Target, a cyclophilin-like domain-containing protein from Secundilactobacillus collinoides: MRVKTELQTFDIKLIDNAVTAALQHQFPLDLTITARAGVEFYGKLSDALATTDATATSQIKSGALYYYPDWQALSFQLKDLDISPYTMIYLGELPVQLVTLLQETNRQDFIVNLS

Starting antibody Fv: VH: QVQLQESGPGLVKPSETLSLTCTVSGGSISARFVNWGWIRQPPGKGLEWIGSIANARYTLYNPSLKSRVTISVDTSKNQFSLKMNSMTAADTAVYYCARQTPDSDSDVMYSDDGPFDYWGQGTLVTVSS VL: QSALTQPPSVSGAPGQRVAISCTGSSANNGYFDSPHWYQQLPRTAPKLLIYGKNKRASGVPDRFSGSQSGTSASLVITGLQPEDEADYFCQSSDVILRVTVFGTGTKVTVL

Here is the predicted structure of the unmutated complex.
């Protein structure tokens, strides 16, 4: 998956499952992502992803991309978290340069293009 | 509209266990993305979060109180409860139950960082012999 | 116990502006996110006033406003009225440790 910001392009290696396949069928996609609590940036999708047979976890890892089915959202995670009893679906690893950008920005919102 | 009411004894002897119950009406205690919390206030002092229960099944505790506090739920009665062991005079306070809900501007969050939007009236618990 | 620091009291004449600060401590791992504010009238339960740093709860007049910068938040009351005389508490949470923390409280006196 390619992620374009205003200034930079990043490549995210998605794992191979039904959720990531469904996500890729929505490309090209403009997504507004919003900072929350210094731990994530999240962006709500207009259409839900099918999550059949997906493994959910409450143990969130820094530097990873997740899908949150209950909110129809992609989550760019910046901290290790325990979110029990809530769960997310792991989608892949974020490149270090993208994590650094998201950690260092003062912006609360910005648009990313997914392809 | 959600309403909360505390019930339990107003007087507890030193070293005994406090047991309080909060009855919820106008909403389900099992509602998703809602935490149900206990907060106390010693007379003339500030608010102290004791703990909360998320999704009627997952408990969170103030680390300073965790060793002597248990929060539980009875979904059939739409109630949640506080037990606090080894009560001392320092535990004399008004005890509130309250509902914690997600920040309404965030479409992606759980309730841990949200406001307490509904409170019970509070119940004074005095620890005295 | 960890608490958010607030001034013990502030005062103003009717119609004046008062501001209440709320400052995070290092005990919250330096995360000070989206503070909430409560008004407590004498012998009553706290009432939600401001949530998510700057949003007014239902029925709260627009003379109440909130803001945040870094580890500090501010509640501002403009056009101070006699009924604003109350205790005010901020609240924040550490989403990593999953701990909720209240401020020390500020008494607002209307002169």
């Amino acid at each position: 998956m390619r992620v374009k910001t205003e200034l930079q392009t990043f490549d995210i290696k998605l794992i191979d499952n039904a959720v990531t396949a469904a996500l890729q069928h929505q490309f090209p996609l403009d997504l507004t992502i919003t900072a929350r609590a210094g731990v994530e940036f999240y962006g709500k999708l207009s259409d839900a992803l099918a999550t059949t047979d997906a493994t959910a976890t409450s143990q969130i890892k820094s530097g990873a991309l997740y899908y949150y089915p209950d909110w129809q959202a992609l989550s760019f995670q910046l901290k290790d978290l325990d979110i029990s009893p809530y769960t997310m679906i792991y989608l892949g690893e974020l490149p270090v340069q993208l994590v650094t950008l998201l950690q260092e920005t003062n912006r609360q919102d910005f648009i990313v293009n997914l392809s | 509209q959600v309403q909360l009411q505390e019930s339990g004894p107003g007087l507890v002897k030193p070293s005994e266990t406090l047991s309080l119950t909060c009855t919820v009406s106008g909403g389900s205690i099992s509602a998703r993305f809602v935490n149900w919390g206990w907060i106390r206030q010693p007379p003339g002092k500030g608010l102290e979060w004791i703990g909360s229960i998320a999704n009627a099944r997952y408990t969170l505790y103030n680390p300073s109180l965790k060793s002597r506090v248990t929060i539980s739920v009875d979904t059939s009665k739409n109630q949640f409860s506080l037990k606090m062991n080894s009560m001392t005079a320092a535990d004399t306070a008004v005890y509130y139950c309250a509902r914690q809900t997600p920040d309404s501007d965030s479409d992606v969050m759980y309730s841990d960082d949200g406001p307490f939007d509904y409170w019970g009236q509070g119940t004074l618990v005095t620890v005295s012999s | 116990q960890s608490a958010l620091t607030q001034p013990p009291s502030v005062s103003g004449a009717p119609g004046q502006r008062v501001a209440i600060s709320c400052t995070g401590s290092s005990a919250n791992n330096g995360y000070f996110d989206s503070p909430h504010w409560y008004q407590q009238l004498p012998r009553t339960a706290p009432k939600l006033l401001i949530y998510g740093k700057n949003k007014r709860a239902s029925g709260v007049p627009d003379r109440f406003s909130g803001s945040q910068s870094g580890t500090s938040a501010s509640l501002v009351i403009t056009g101070l009225q006699p009924e604003d005389e109350a205790d005010y508490f901020c609240q924040s949470s550490d989403v990593i440790l999953r701990v909720t923390v209240f401020g020390t409280g500020t008494k607002v006196t209307v002169l």

The site spans target strand residues A35, R36, V39, E40, Y42, K44 and Y68, and loop residues A37, G38, D70, W71, K79, L81 to Y86, and M88. Binder residues carry H: (heavy) or L: (light), target residues have no prefix, and numbering is sequential along each chain. All structures and outcomes here are model predictions, not experimental results.

In the starting design, CDR-H1 meets D70 and Y86, CDR-H2 lies against P85, and CDR-H3 reaches R36, Y42, Y68 and I83. The light chain contacts A37, V39 and the loop from K79 to S84. Each mutant is made from and compared with the baseline, the best design so far.

H:S30T, in CDR-H1, ranks level with the baseline. Neither serine nor threonine holds a steady contact with the target, so the added methyl group has little to act on.

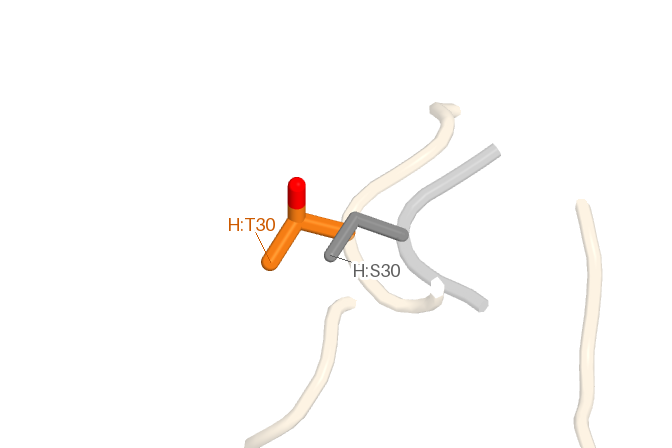
H:S30T, with no target residue near enough to draw; close-ups show old side chains in gray, new ones in orange and target residues in blue. Here and below, any dashes link polar atoms that lie close in one sampled model; some don't hold up in repeat predictions, and the text doesn't count them.

H:Y110F and H:S111P in CDR-H3, together with L:D33Y in CDR-L1, outperform the baseline in silico. H:F110 keeps the tyrosine's packing against Y68, I83 and Y86 and adds R36. H:P111 rests on Y86, which the serine only grazed. L:Y33 gives up the aspartate's packing and backbone hydrogen bond at A37 and lies against R36 instead. Elsewhere, H:S104 gains a backbone hydrogen bond to K44.

Less polar side chains plausibly suit this largely aromatic patch, and proline may steady the loop, but no edit can be credited alone. All three carry forward into the new baseline.

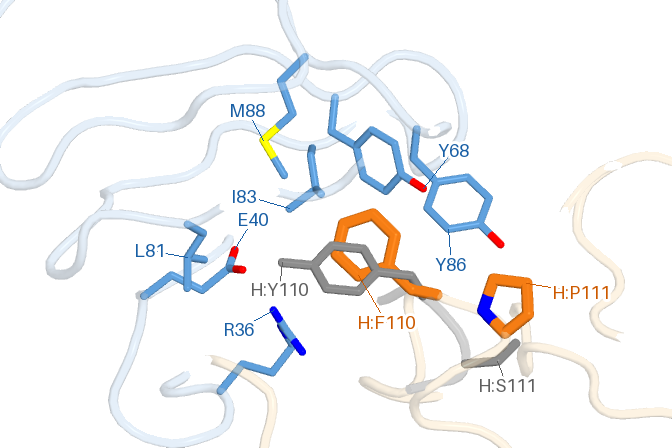
H:Y110F and H:S111P with target residues including R36, Y68, I83 and Y86.

A mutant combining H:V108Y and H:M109L in CDR-H3 with L:V95F in CDR-L3 ranks lower. H:M109 spans R36, Y42, Y68 and W71, whereas leucine keeps only Y68 and W71. H:Y108, despite its size, merely brushes the target, much as valine does. L:F95 holds A37 but loses V39, and neighboring L:I96 comes away from V39 and K79. H:F110 gains M88, evidently without making up the difference. The loss could lie with the shorter, branched leucine, the bulkier CDR-L3, or both.

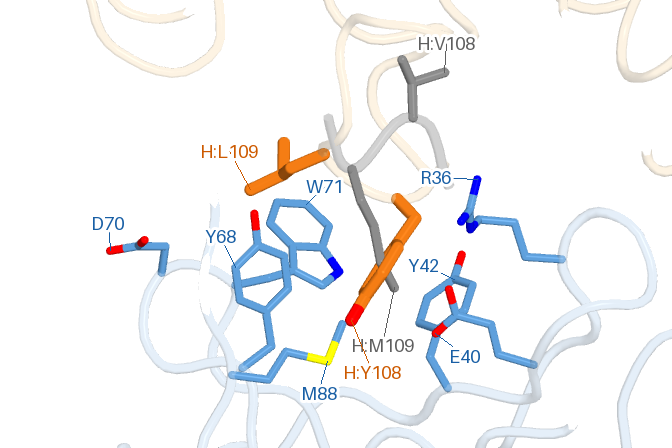
H:M109L and H:V108Y with target residues including R36, Y42, Y68 and W71.

With H:Y58F in CDR-H2 and H:D103S and H:S106G in CDR-H3, predicted affinity is essentially unchanged. Phenylalanine lies on S84 and P85 just as tyrosine does, which suggests the hydroxyl is dispensable. H:103 only skims W71 with either side chain, and H:G106 loses the serine's faint touch on Y42 and W71. H:D107 gains a hydrogen bond to Y42 while H:S104 loses its bond to K44. The baseline stands.

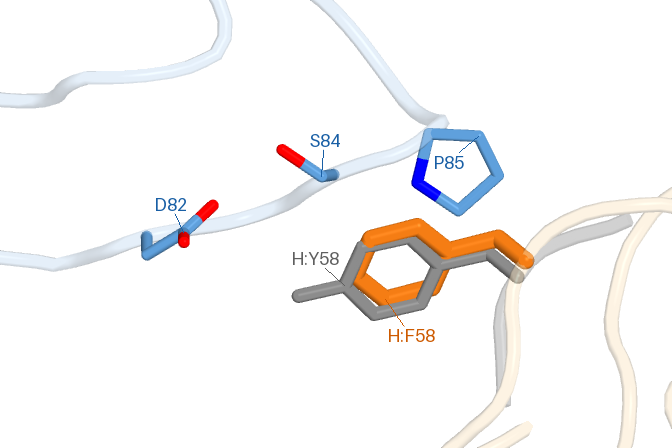
H:Y58F beside D82, S84 and P85.

H:S106T ranks neither better nor worse. Threonine, like serine, makes only glancing contact with Y42 and W71, so this part of CDR-H3 seems to sit at the margin of the interface.

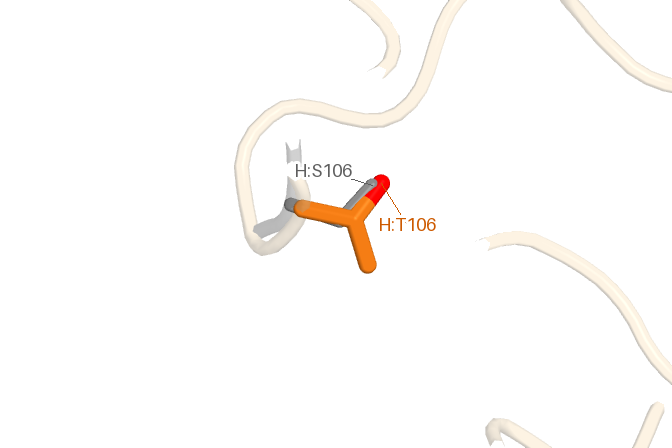
H:S106T, with no target residue close enough to be drawn.

H:V108S performs on a par with the baseline in silico. Both side chains just graze W71, so trading a hydrophobic group for a polar one gives up little packing. The H:S104 bond to K44 again disappears with no evident penalty, suggesting that it contributes little.

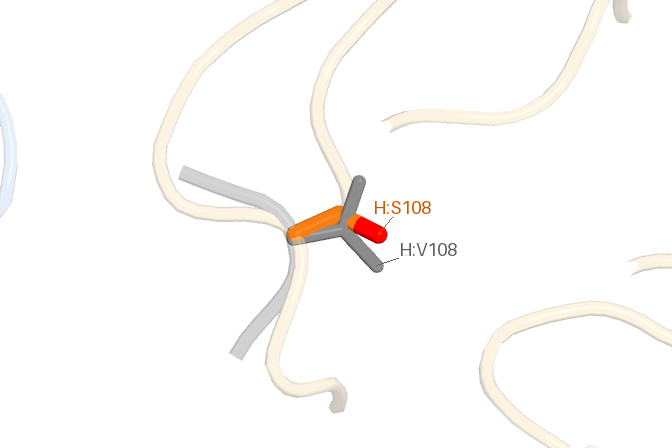
H:V108S, with no target residue within drawing range.

Predicted affinity decreases with H:F110S. The phenylalanine ring lies against R36, Y68, I83 and Y86, and serine retains only Y86. H:P102 picks up W71 and the bond to K44 is lost. Since that bond can go without cost, the likelier cause is the missing ring: a small polar side chain cannot bridge the aromatic and aliphatic surfaces around it.

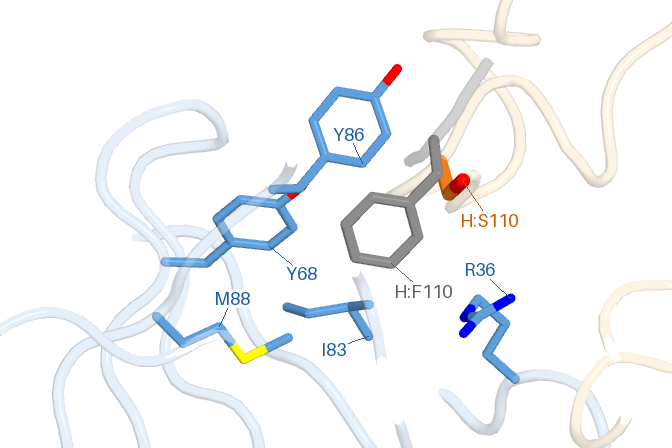
H:F110S among R36, Y68, I83, Y86 and M88.

H:R57V, in CDR-H2, leaves the ranking about where it is. The arginine hydrogen-bonds to the P85 backbone in the starting design, but in the current baseline it only brushes that residue. Valine makes no steady contact, and neither the length nor the charge appears to be missed.

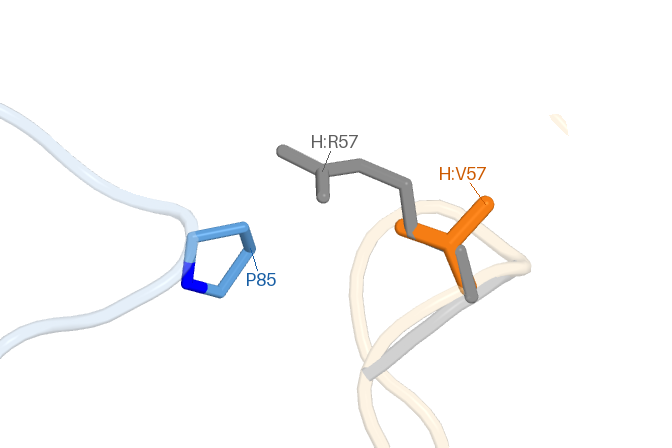
H:R57V near P85.

Together, H:N55F, H:Y58I and H:F110A rank far lower, and the antibody adopts a different pose. H:F55 has no steady contact where asparagine met P85. H:I58 lands on Y42 and W71, away from the tyrosine's place on S84 and P85. H:A110 keeps only a trace of contact with R36. Stripping the ring from H:110 while altering the grip on P85 probably leaves too little to hold the original orientation, though each edit's share is unknown.

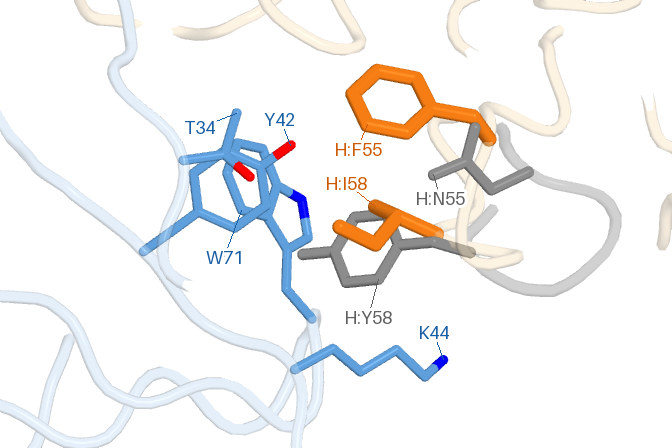
H:Y58I and H:N55F with T34, Y42, K44 and W71, the old binder overlaid on the new pose.

L:Y31W, in CDR-L1, brings no real change in predicted affinity. Tyrosine sits against V39 and K79, while tryptophan keeps K79 and exchanges V39 for A37 and G38. Either flat ring can apparently lie along this edge of the site, and the larger one offers no net gain.

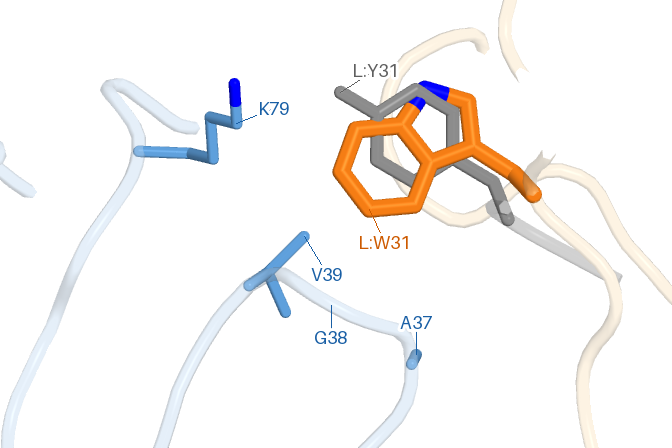
L:Y31W with A37, G38, V39 and K79.

The combination of H:F33W, H:D113Y and L:R98K underperforms by a wide margin in silico. In CDR-H1, H:W33 keeps D70 but loses the phenylalanine's contact with Y86. In CDR-H3, H:Y113 gives up the aspartate's salt bridge to R36 and finds no steady replacement. In CDR-L3, L:K98 preserves the hydrogen bonds to the D82 and S84 backbone but no longer rests on I83.

The H:N35 hydrogen bond to Y86, the H:S104 bond to K44 and the H:M109 contact with Y42 also go. Leaving R36 without its acidic partner is a plausible cost, but it cannot be separated from the other losses.

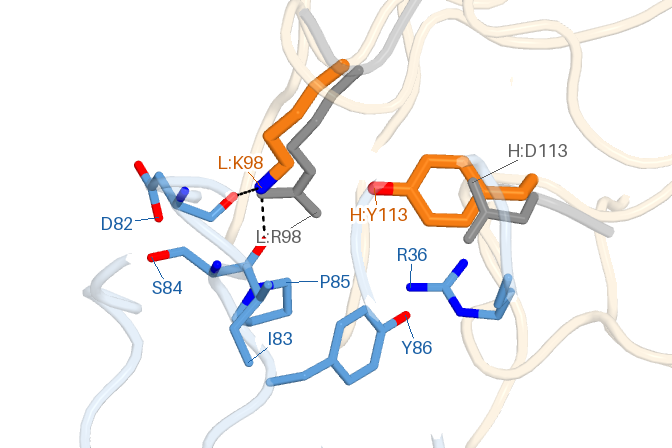
L:R98K and H:D113Y with R36 and the target loop from D82 to Y86.

L:Y33G ranks higher. Tyrosine lies against R36, whereas glycine only grazes A37, so the direct contacts do not explain the gain. Removing the ring may relieve crowding near R36, which CDR-H3 already engages, or glycine may let CDR-L1 settle more comfortably. The edit carries forward, and the baseline now holds H:F110, H:P111 and L:G33.

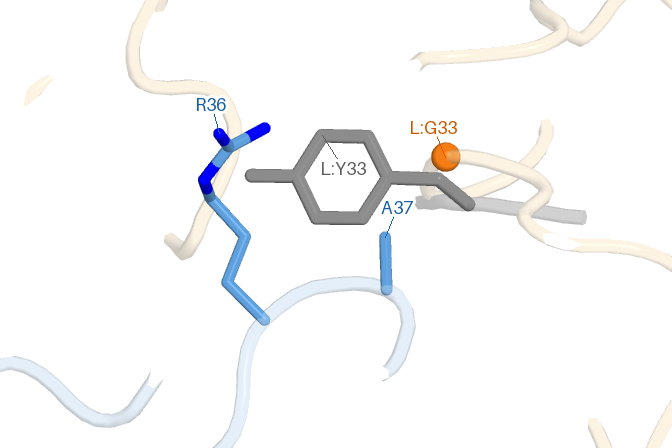
L:Y33G beside R36 and A37.

Predicted affinity decreases when H:V108F, H:F110Y and L:Y31S are combined. H:F108 only skims R36, Y42 and W71, while adjacent H:M109 loses R36 and E40. H:Y110 touches the same residues as phenylalanine, so any cost of its hydroxyl is not visible in the contacts. L:Y31, which in this baseline covers G38, V39 and K79 and hydrogen-bonds to K79, becomes a serine that just brushes A37. The bond to K44 also goes, and L:I96 gains L81.

The lost L:31 ring and the disturbed methionine are both reasonable suspects. H:M109 contacts shrink in both mutants with an aromatic at H:108, although neither tests that change alone.

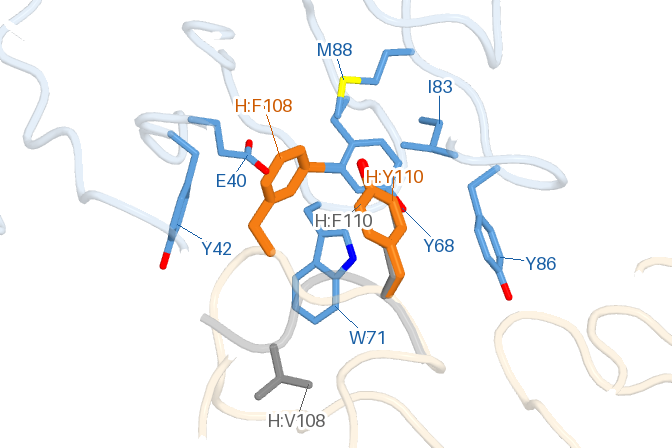
H:F110Y and H:V108F with target residues including Y42, Y68, W71, I83 and Y86.

A mutant carrying H:Y58V, H:V108I and L:V95S ranks much worse, and no reliable pose emerges from which to read new contacts. In the baseline, H:Y58 lies on S84 and P85, L:V95 meets A37 and V39, and H:V108 hardly reaches W71. Weakening hydrophobic contacts on both chains at once is a plausible explanation, but remains an inference.

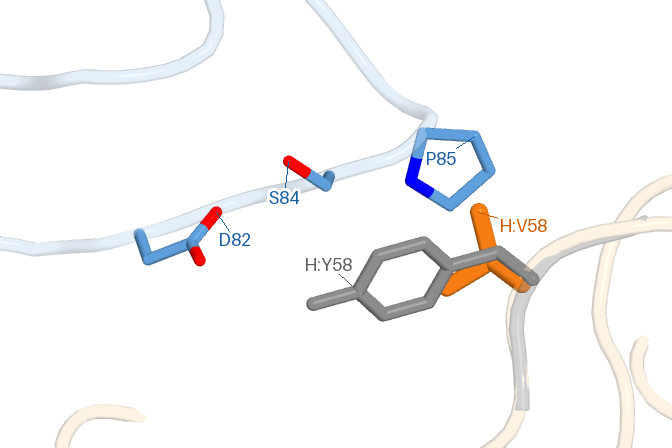
H:Y58V with D82, S84 and P85, the mutant overlaid on the baseline pose.

L:R98H causes a large decrease in predicted affinity. Histidine keeps the packing on I83 and the hydrogen bond to the S84 backbone, but loses the bond to the D82 backbone. The effect spreads to the heavy chain: H:F33 and H:N35 lose Y86, and H:A54 loses P85. New contacts from H:P102 to W71 and from H:D112 to Y86 do not compensate.

Arginine's long side chain and multiple hydrogen-bond donors seem to let it bind the loop's backbone while lying along I83, perhaps keeping P85 and Y86 aligned with the heavy chain. Histidine and lysine each reproduce only part of that arrangement.

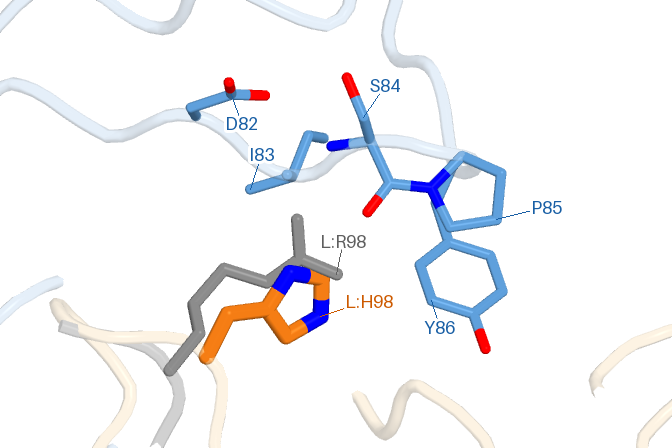
L:R98H against D82, I83, S84, P85 and Y86.

The best design overall carries H:Y110F, H:S111P and L:D33G, the last reached by way of tyrosine. It ranks far higher than the starting design, and its interface is predicted with confidence.

Final Fv: VH: QVQLQESGPGLVKPSETLSLTCTVSGGSISARFVNWGWIRQPPGKGLEWIGSIANARYTLYNPSLKSRVTISVDTSKNQFSLKMNSMTAADTAVYYCARQTPDSDSDVMFPDDGPFDYWGQGTLVTVSS VL: QSALTQPPSVSGAPGQRVAISCTGSSANNGYFGSPHWYQQLPRTAPKLLIYGKNKRASGVPDRFSGSQSGTSASLVITGLQPEDEADYFCQSSDVILRVTVFGTGTKVTVL

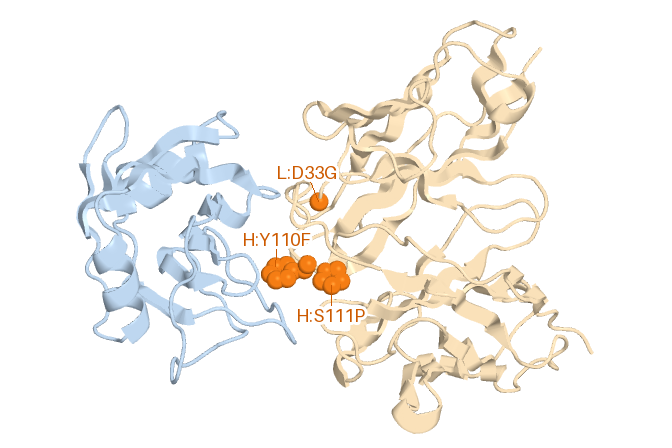
The final complex, with the target in pale blue, the binder in pale orange and side chains that differ from the start as orange spheres.

Against this target, the predictions most clearly favor arginine at L:98, holding the backbone of D82 and S84, and an aromatic ring at H:110, among R36, Y68, I83 and Y86. Histidine at the first or serine at the second is enough to lower the ranking. At L:33, glycine is preferred to tyrosine despite making less contact.

Evidence from combined edits is less certain, but supports proline at H:111 and phenylalanine at H:33 against Y86, flexible methionine at H:109 across Y42, Y68 and W71, and aspartate at H:113 opposite R36. It also supports aromatic rings at H:58 over P85 and at L:31 beside K79, and valine at L:95 against A37 and V39. The substitutions tried at H:30, H:57, H:103 and H:106 make little difference, as does serine at H:108. The models favor keeping aromatic bulk away from H:108, and avoiding edits that shrink the central side chains or loosen the hold on the D82 to Y86 loop.